Scientist: A cysteine flanked by two arginines marks this site on our target, the DUF7882 domain-containing protein from Leifsonia xyli. The target sequence is: MGTLQIGSTARIELDDMELEQLRVAMGVKLRCREMFAVSWTEQTQRGASEQSVLVGPGQPLLFSFDSCERPKTDRARVGELLGAASTLSGMRIETSPKPVRRSTRTDVGAAR

The starting binder is a nanobody: EVQLVESGGGLVQTGDSLRLSCAASGSISSMDMLAWFRQAPGKQRELVARVYGDYPAIYADFAKVRFTISRDTAKQTVYLQMSSLRPEDTAVYYCAVSGRLRRYWGQGTQVTVSS

The predicted pose of the binder on its target:
Amino acid sequence: MGTLQIGSTARIELDDMELEQLRVAMGVKLRCREMFAVSWTEQTQRGASEQSVLVGPGQPLLFSFDSCERPKTDRARVGELLGAASTLSGMRIETSPKPVRRSTRTDVGAAR
Amino acid sequence: EVQLVESGGGLVQTGDSLRLSCAASGSISSMDMLAWFRQAPGKQRELVARVYGDYPAIYADFAKVRFTISRDTAKQTVYLQMSSLRPEDTAVYYCAVSGRLRRYWGQGTQVTVSS
Repeated sequence: MGTLQIGSTARIELDDMELEQLRVAMGVKLRCREMFAVSWTEQTQRGASEQSVLVGPGQPLLFSFDSCERPKTDRARVGELLGAASTLSGMRIETSPKPVRRSTRTDVGAAR
Repeated sequence: EVQLVESGGGLVQTGDSLRLSCAASGSISSMDMLAWFRQAPGKQRELVARVYGDYPAIYADFAKVRFTISRDTAKQTVYLQMSSLRPEDTAVYYCAVSGRLRRYWGQGTQVTVSS
């Protein structure tokens, strides 16, 4: 699992392969001085929550890869991300599945 | 400094095809965004198609099936192939290039589609 951090407002866990595609696509948009939305669904204690943030030039972005292996660029996926950036939802992040927890306090469990 | 010159517009009939060309002078990075926009009388300028470098092109909904953007990087030329033209495609078509510094626009070429 890698991590995308957008400024101080969002930290998103996703697989390293998708993280690399986002890095390339976001770099293309920011090089052209374009702003774009980024969205994803986050699992919370109260269920799924839709998240969205506006990204623009000058905003710090941190791409933290989990594996030592360098992910390949999937040009078709980068193209999809670039196309999506012109929509209301912007770039849609495909997060890695996580074990689901339904606890508002301590949790003893494996994934749900 | 980049200058853009569009050509290939004209008067055609419904169902016809046209190919627009946009010749660029000056330096264009291979990573710049290349695009076609159009503006019909009384309407705001709208995107037709764009492409970033060698990534797949991105089309407005009305253009996805009928229009194709392409480029010749060596000749610094951008094309818009338009097929199955309709009267609602009547507009001035503009070429645009966006990069690190600014967006550059051509003066436009008129496309008129008669019924």

Colleague: Every structure here is modelled, and every effect on binding comes from a calculation on the interface rather than an experiment. Numbering is sequential along each chain, with no antibody scheme.

Scientist: We begin with Y52I, L101P and R103Y. The binder's Tyr52, in CDR2, lies against the target's Val28, Lys29, Cys32, Glu34 and Leu82, hydrogen bonding to Lys29 and Glu34. In CDR3, Leu101 grazes target Arg33, and Arg103 grazes Arg33 and Glu34. What happens?

Colleague: Predicted affinity is far lower, and no reliable pose emerges. Isoleucine lacks tyrosine's ring and hydroxyl, a plausible cause, though the other swaps may contribute. The start remains our reference, the best design so far, on which each step builds.

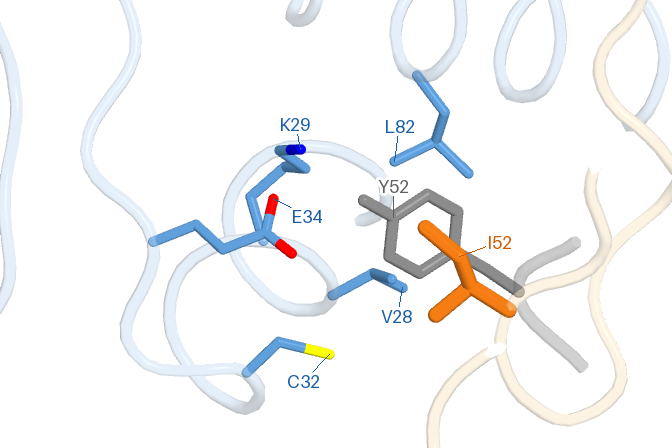
Y52I beside target Val28, Lys29, Cys32, Glu34 and Leu82, with the old side chain gray, the new one orange and target residues blue. Throughout, dashed lines are the polar contacts of just the one model drawn; the text goes by what most predictions agree on, which may be fewer bonds.

Scientist: What about R50N with Y52D? Near the same tyrosine, binder Arg50 forms a salt bridge with target Glu34, close to the like charge of Lys29.

Colleague: The pair is predicted to impair binding severely, leaving no dependable placement. Removing a positive charge and adding a negative one near target Glu34 probably turns attraction into repulsion.

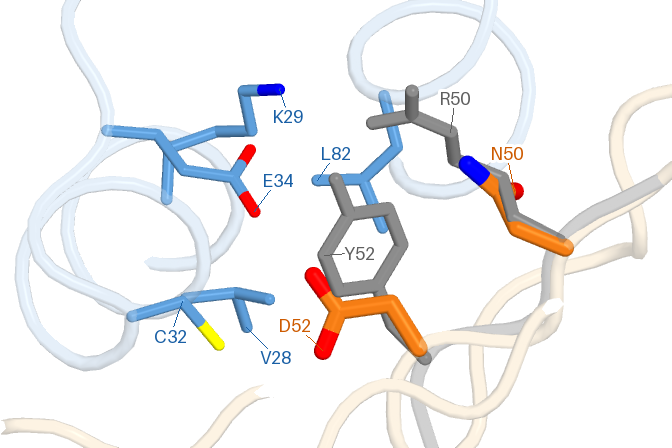
Y52D and R50N laid onto the reference pose, near target Lys29, Cys32 and Glu34.

Scientist: Then Y52L and R100E? Besides the tyrosine, this replaces CDR3's Arg100, which rests against target Arg31 despite their like charges and has a backbone hydrogen bond with Arg33.

Colleague: Predicted binding is greatly reduced, and the contacts are uncertain. Glutamate might seem to suit target Arg31, but leucine cannot supply the tyrosine's hydrogen bonds, which may matter more.

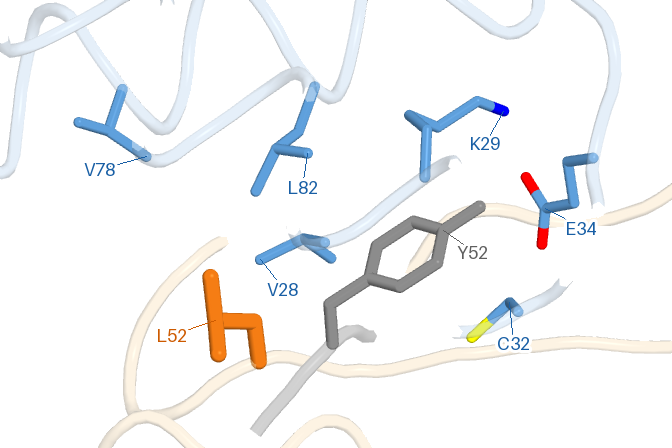
Y52L among target Val28, Lys29, Cys32, Glu34 and Leu82.

Scientist: Y52W puts a larger ring by target Cys32, and D54T replaces a CDR2 aspartate that just brushes target Arg75. How does that fare?

Colleague: It is expected to reduce affinity sharply. The binder has no convincing position, perhaps because tryptophan's bulk and different hydrogen bonding geometry fit poorly where tyrosine sat.

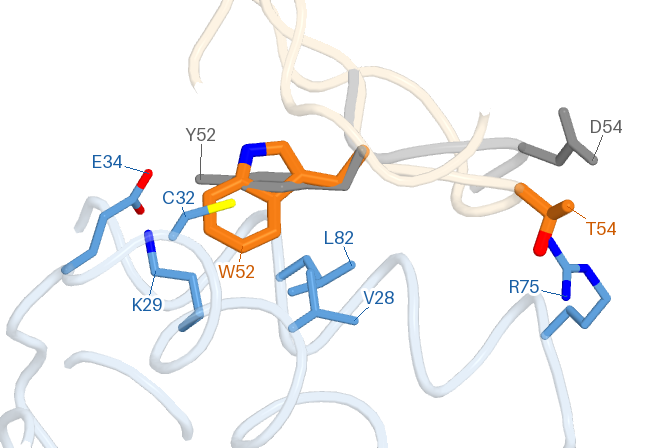
Y52W and D54T laid onto the reference pose, with target Cys32, Glu34, Arg75 and Leu82.

Scientist: Suppose Y52W comes with D32E and R103Y. The position new to us is CDR1's Asp32, salt bridged to target Arg31.

Colleague: Predicted affinity is again much lower, with no trustworthy pose. Glutamate keeps the charge, so suspicion falls more on losing binder Tyr52 or Arg103.

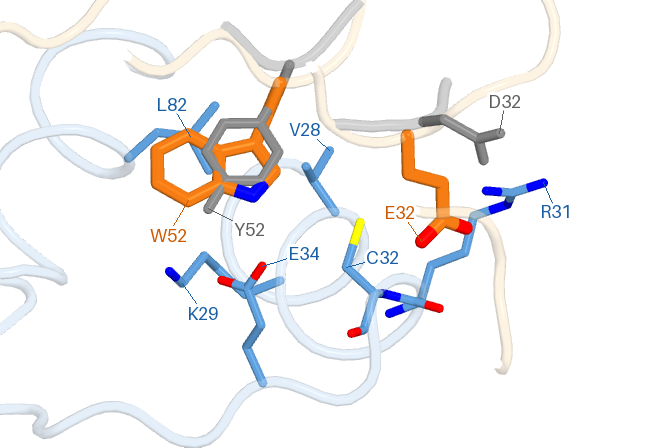
Y52W and D32E laid onto the reference pose, near target Arg31, Cys32 and Glu34.

Scientist: What about L101G and R102E? Both old CDR3 residues only skim target Arg33.

Colleague: This step is predicted to improve binding, and both swaps enter the reference. Binder Gly101 grazes target Arg31 and Arg33, while Glu102 has no lasting contact. Target Arg31 loses its hydrogen bond with binder Ser29 and its packing with Met31, but also its closeness to Arg100. A less positive, more flexible CDR3 may suit this arginine-rich patch, though neither swap can be credited alone.

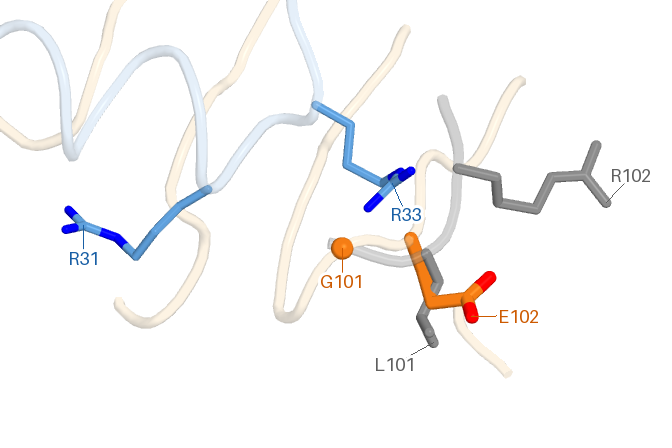
L101G and R102E with target Arg31 and Arg33.

Scientist: Next are I58V and R103M. In this reference, CDR2's Ile58 sits against target Leu82 and Gly83, and binder Arg103 forms a salt bridge with target Glu34.

Colleague: Predicted binding falls steeply. Binder Val58 still meets target Gly83 but no longer packs against Leu82, and the methionine finds no stable partner. Losing both hydrophobic contact and a charge pair is the likely cost.

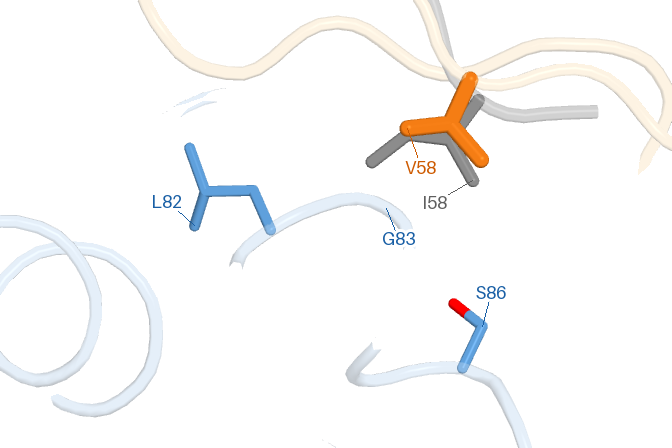
I58V beside target Leu82, Gly83 and Ser86.

Scientist: And D32Q, D54S and I58M? Binder Asp32 and Asp54 now both make salt bridges, to target Arg31 and Arg75 respectively, while the isoleucine covers Leu82 and Gly83.

Colleague: Together they are expected to reduce affinity greatly. Methionine keeps the isoleucine's partners, but glutamine and serine offer only hydrogen bonds to the arginines. That suggests these target residues favor a negative charge over polarity alone.

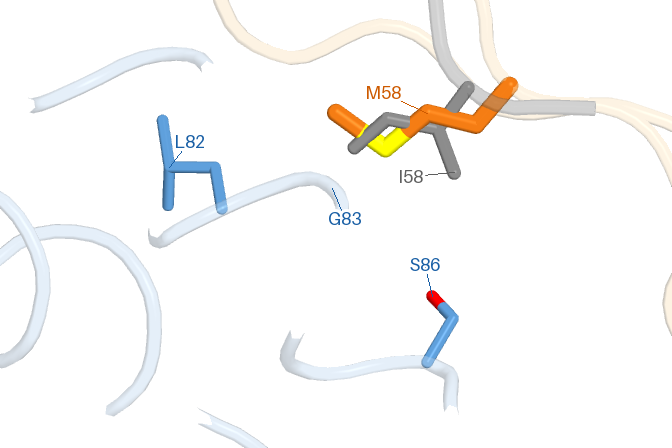
I58M beside target Leu82, Gly83 and Ser86.

Scientist: Y52W, D54E and R103N change the binder's tyrosine and its salt bridge partners for target Arg75 and Glu34. What follows?

Colleague: A large drop in predicted affinity, without a credible pose. Target Glu34 stands to lose both its tyrosine hydrogen bond and its arginine partner, which could explain it.

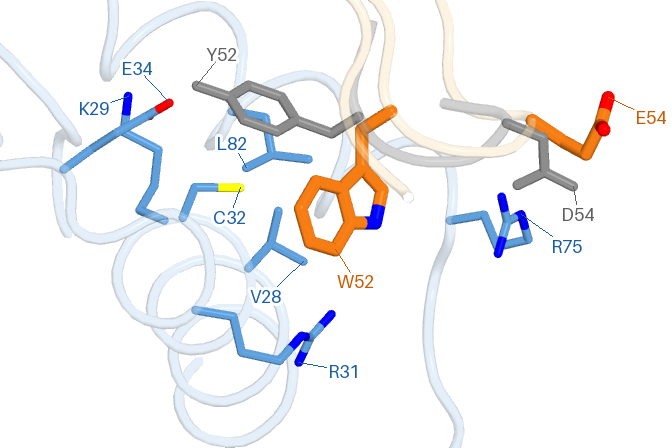
Y52W and D54E laid onto the reference pose, near target Cys32, Glu34 and Arg75.

Scientist: At those same positions, with the same starting contacts, what do Y52F, D54T and R103K do?

Colleague: They are predicted to impair binding heavily, and the interface is unresolved. Although the ring and positive charge survive, the tyrosine's hydroxyl and the acid facing target Arg75 are gone, and either might matter.

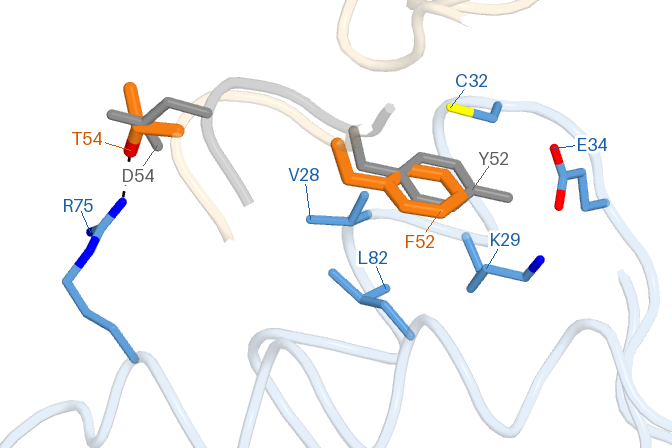
Y52F and D54T with target Lys29, Glu34, Arg75 and Leu82.

Scientist: Consider D32N, R50I and Y52S. The old residues pair with target Arg31, pair with Glu34 and nestle against Cys32, respectively.

Colleague: Predicted binding is far weaker, with no clear docking arrangement. Stripping out salt bridges along with the aromatic ring probably leaves too little to hold the binder.

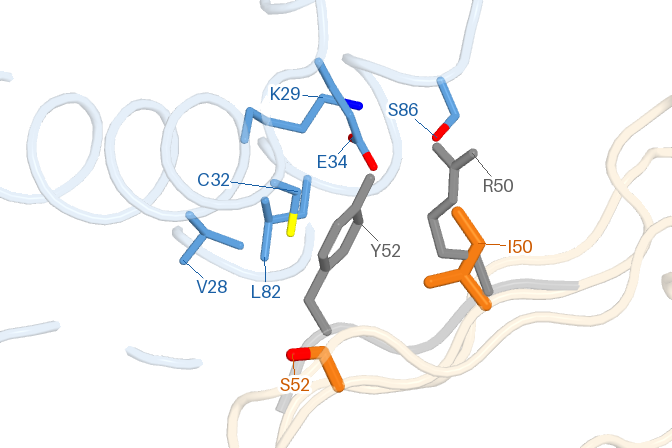
Y52S and R50I laid onto the reference pose, near target Lys29, Cys32 and Glu34.

Scientist: How about Y52N, Y55L and S98N? Alongside binder Tyr52, Tyr55 lies against target Arg75, Val78 and Leu82, while CDR3's Ser98 lightly meets target Cys32.

Colleague: Expected affinity is much lower, and the new contacts cannot be trusted. Both CDR2 rings are lost, and smaller side chains presumably cover the target's helical surface less well.

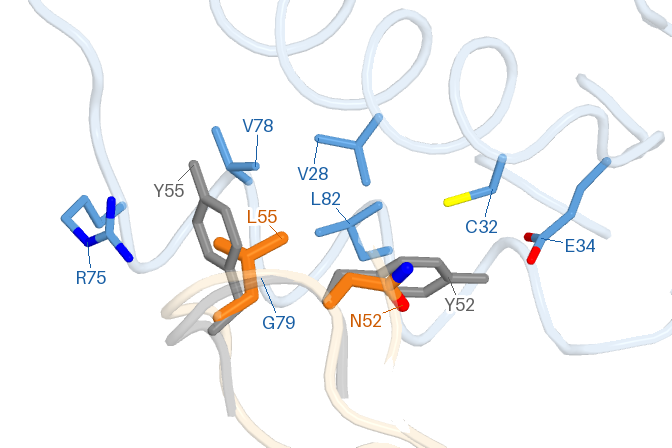
Y52N and Y55L laid onto the reference pose, with target Cys32, Arg75, Val78 and Leu82.

Scientist: Now D32E, M33I and R50Y. Binder Asp32 and Arg50 pair with target Arg31 and Glu34, and CDR1's Met33 grazes target Cys32 and Glu34.

Colleague: Predicted binding is reduced, so the reference stands. The pose shifts, with the glutamate still bridging to target Arg31 and the isoleucine packing against Val28, Arg31 and Cys32. The new tyrosine meets target Val28, Cys32 and Glu34 and hydrogen bonds to Lys29 and Glu34. Framework Phe37 and Leu47 also reach the cysteine. However, binder Tyr52 loses its hold on target Lys29 and Cys32, so the new ring may compete with the existing one.

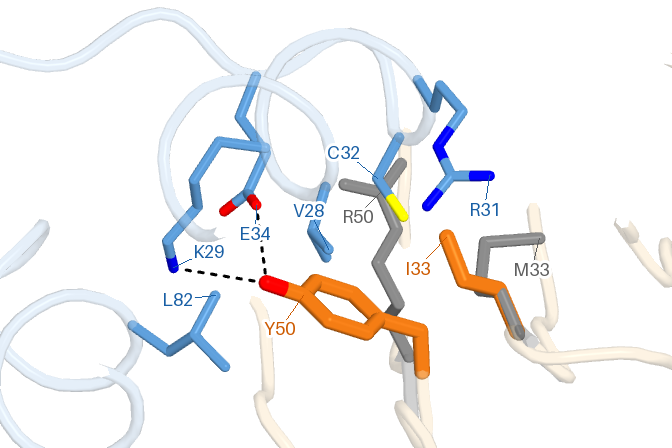
R50Y and M33I near target Val28, Lys29, Cys32 and Glu34, with the old binder laid onto the new pose.

Scientist: What of D54E, Y55D and G101Y? The old aspartate and tyrosine both engage target Arg75, and the glycine brushes Arg31 and Arg33.

Colleague: This step is expected to reduce affinity markedly, and it yields no reliable pose. Aspartate is probably a poor substitute for a ring against the target's hydrophobic Val78 and Leu82, though that swap isn't isolated.

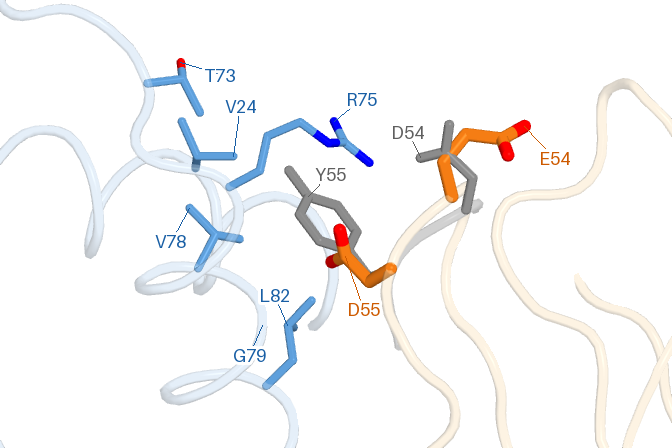
Y55D and D54E laid onto the reference pose, near target Arg75, Val78 and Leu82.

Scientist: Y52F and Y55I put nonpolar residues in place of the two tyrosines that share target Leu82. What is the result?

Colleague: Predicted affinity is far lower, and the placement is doubtful. Hydrophobicity alone seems insufficient, perhaps because the binder needs the hydroxyl at 52, the ring at 55, or both.

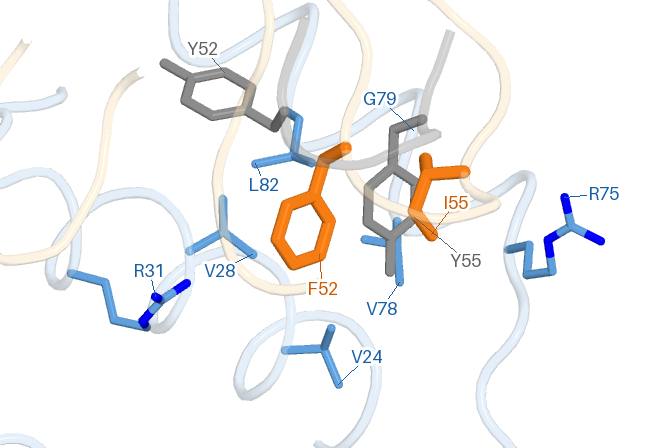
Y52F and Y55I with target Val28, Arg75, Val78 and Leu82.

Scientist: And S98R with R103Y? The serine skims target Cys32, and the old arginine pairs with Glu34.

Colleague: They are predicted to impair binding strongly. Binder Arg98 packs against target Cys32 but brings positive charge near Arg33, and the tyrosine only grazes Cys32 and Glu34. Repulsion and a lost salt bridge likely outweigh the added packing.

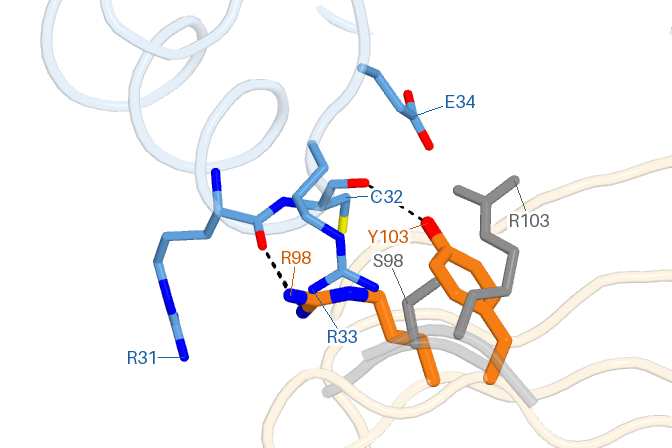
S98R and R103Y beside target Arg31, Cys32, Arg33 and Glu34.

Scientist: M31I, P56A and G99L change one residue in each CDR, none in steady contact with the target. What happens?

Colleague: Predicted binding is essentially unchanged, and the swaps aren't kept. The replacements make no lasting contact either, which probably explains the indifference.

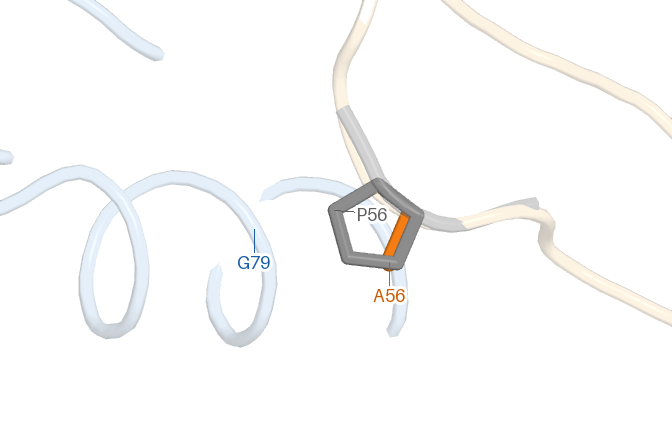
P56A with target Gly79.

Scientist: What about G53L, D54E and G99Y? Neither glycine holds a steady contact, and the aspartate pairs with target Arg75.

Colleague: This step is expected to enhance affinity and becomes the reference. Binder Leu53 grazes target Val28 and Arg31, the glutamate has a backbone hydrogen bond with Arg75 instead of the salt bridge, and the tyrosine has no regular partner. Binder Ser98 now packs against target Cys32, while binder Arg50 loses its bridge to target Glu34. These contacts don't clearly explain the gain. Replacing glycines may steady the loops.

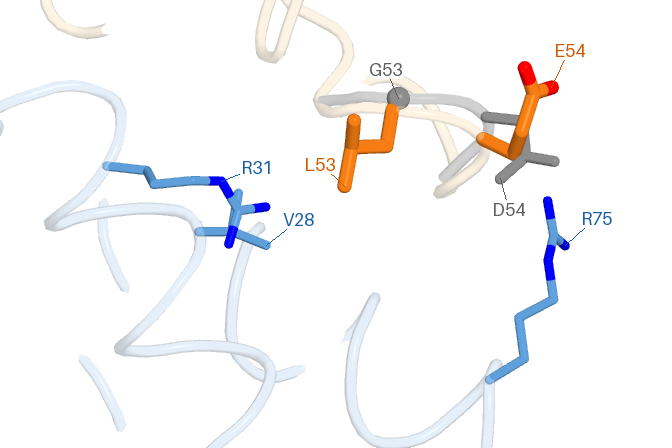
D54E and G53L near target Val28, Arg31 and Arg75.

Scientist: Then D32N, E54R and S98G? The aspartate packs and pairs with target Arg31, the glutamate has that backbone bond with Arg75, and the serine rests on Cys32.

Colleague: Predicted binding is greatly reduced. The asparagine packs against target Arg31 and Cys32 without a salt bridge, the arginine keeps the backbone bond, and the glycine loses contact. Making the binder more positive opposite the target's arginines is a likely cause.

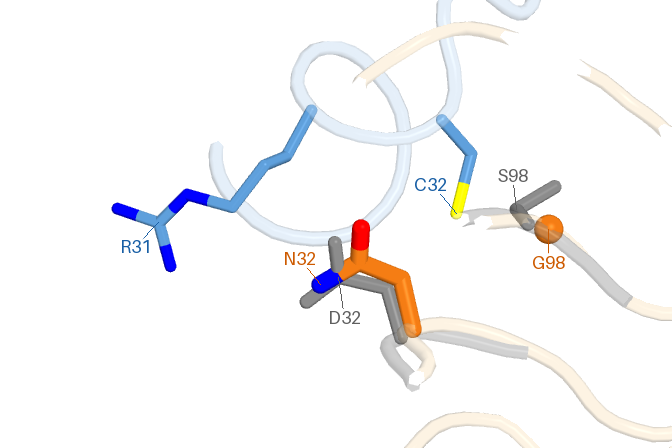
D32N and S98G beside target Arg31 and Cys32.

Scientist: Which design comes out best overall?

Colleague: The one carrying G53L, D54E, G99Y, L101G and R102E. Its predicted affinity is far higher than the start's, with moderate confidence in the modelled interface. Its sequence is: EVQLVESGGGLVQTGDSLRLSCAASGSISSMDMLAWFRQAPGKQRELVARVYLEYPAIYADFAKVRFTISRDTAKQTVYLQMSSLRPEDTAVYYCAVSYRGERYWGQGTQVTVSS

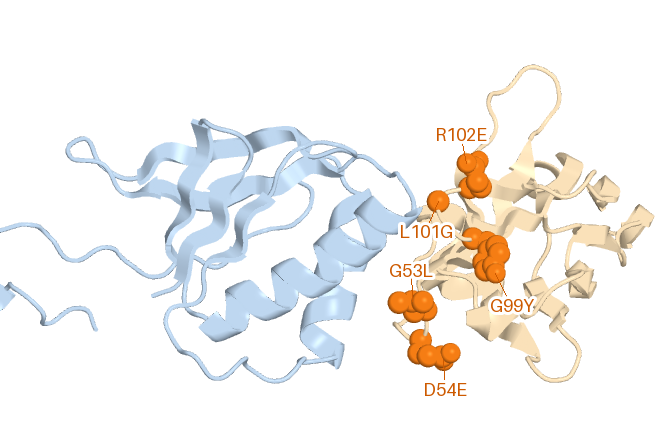
The whole final complex, target pale blue and binder pale orange, with side chains that differ from the start as orange spheres.

Scientist: So what does this target want from a binder?

Colleague: The predictions favor a CDR2 core with Tyr52 packing by target Cys32 and hydrogen bonding to Lys29 and Glu34. Binder Tyr55 adds a ring against target Arg75, Val78, Gly79 and Leu82, and binder Ile58 adds hydrophobic contact with target Leu82 and Gly83. Around that core, they favor an acid at binder position 32 for target Arg31, an acid at 54 near target Arg75, arginine at 103 for target Glu34, and a small serine at 98 against the cysteine.

They argue against replacing either core tyrosine, neutralizing those charges, or adding positive charge near the target's arginines. The gains come from steps that mostly alter loosely contacting loop positions while preserving the core. Since the swaps always come in groups, each single-position preference remains an inference.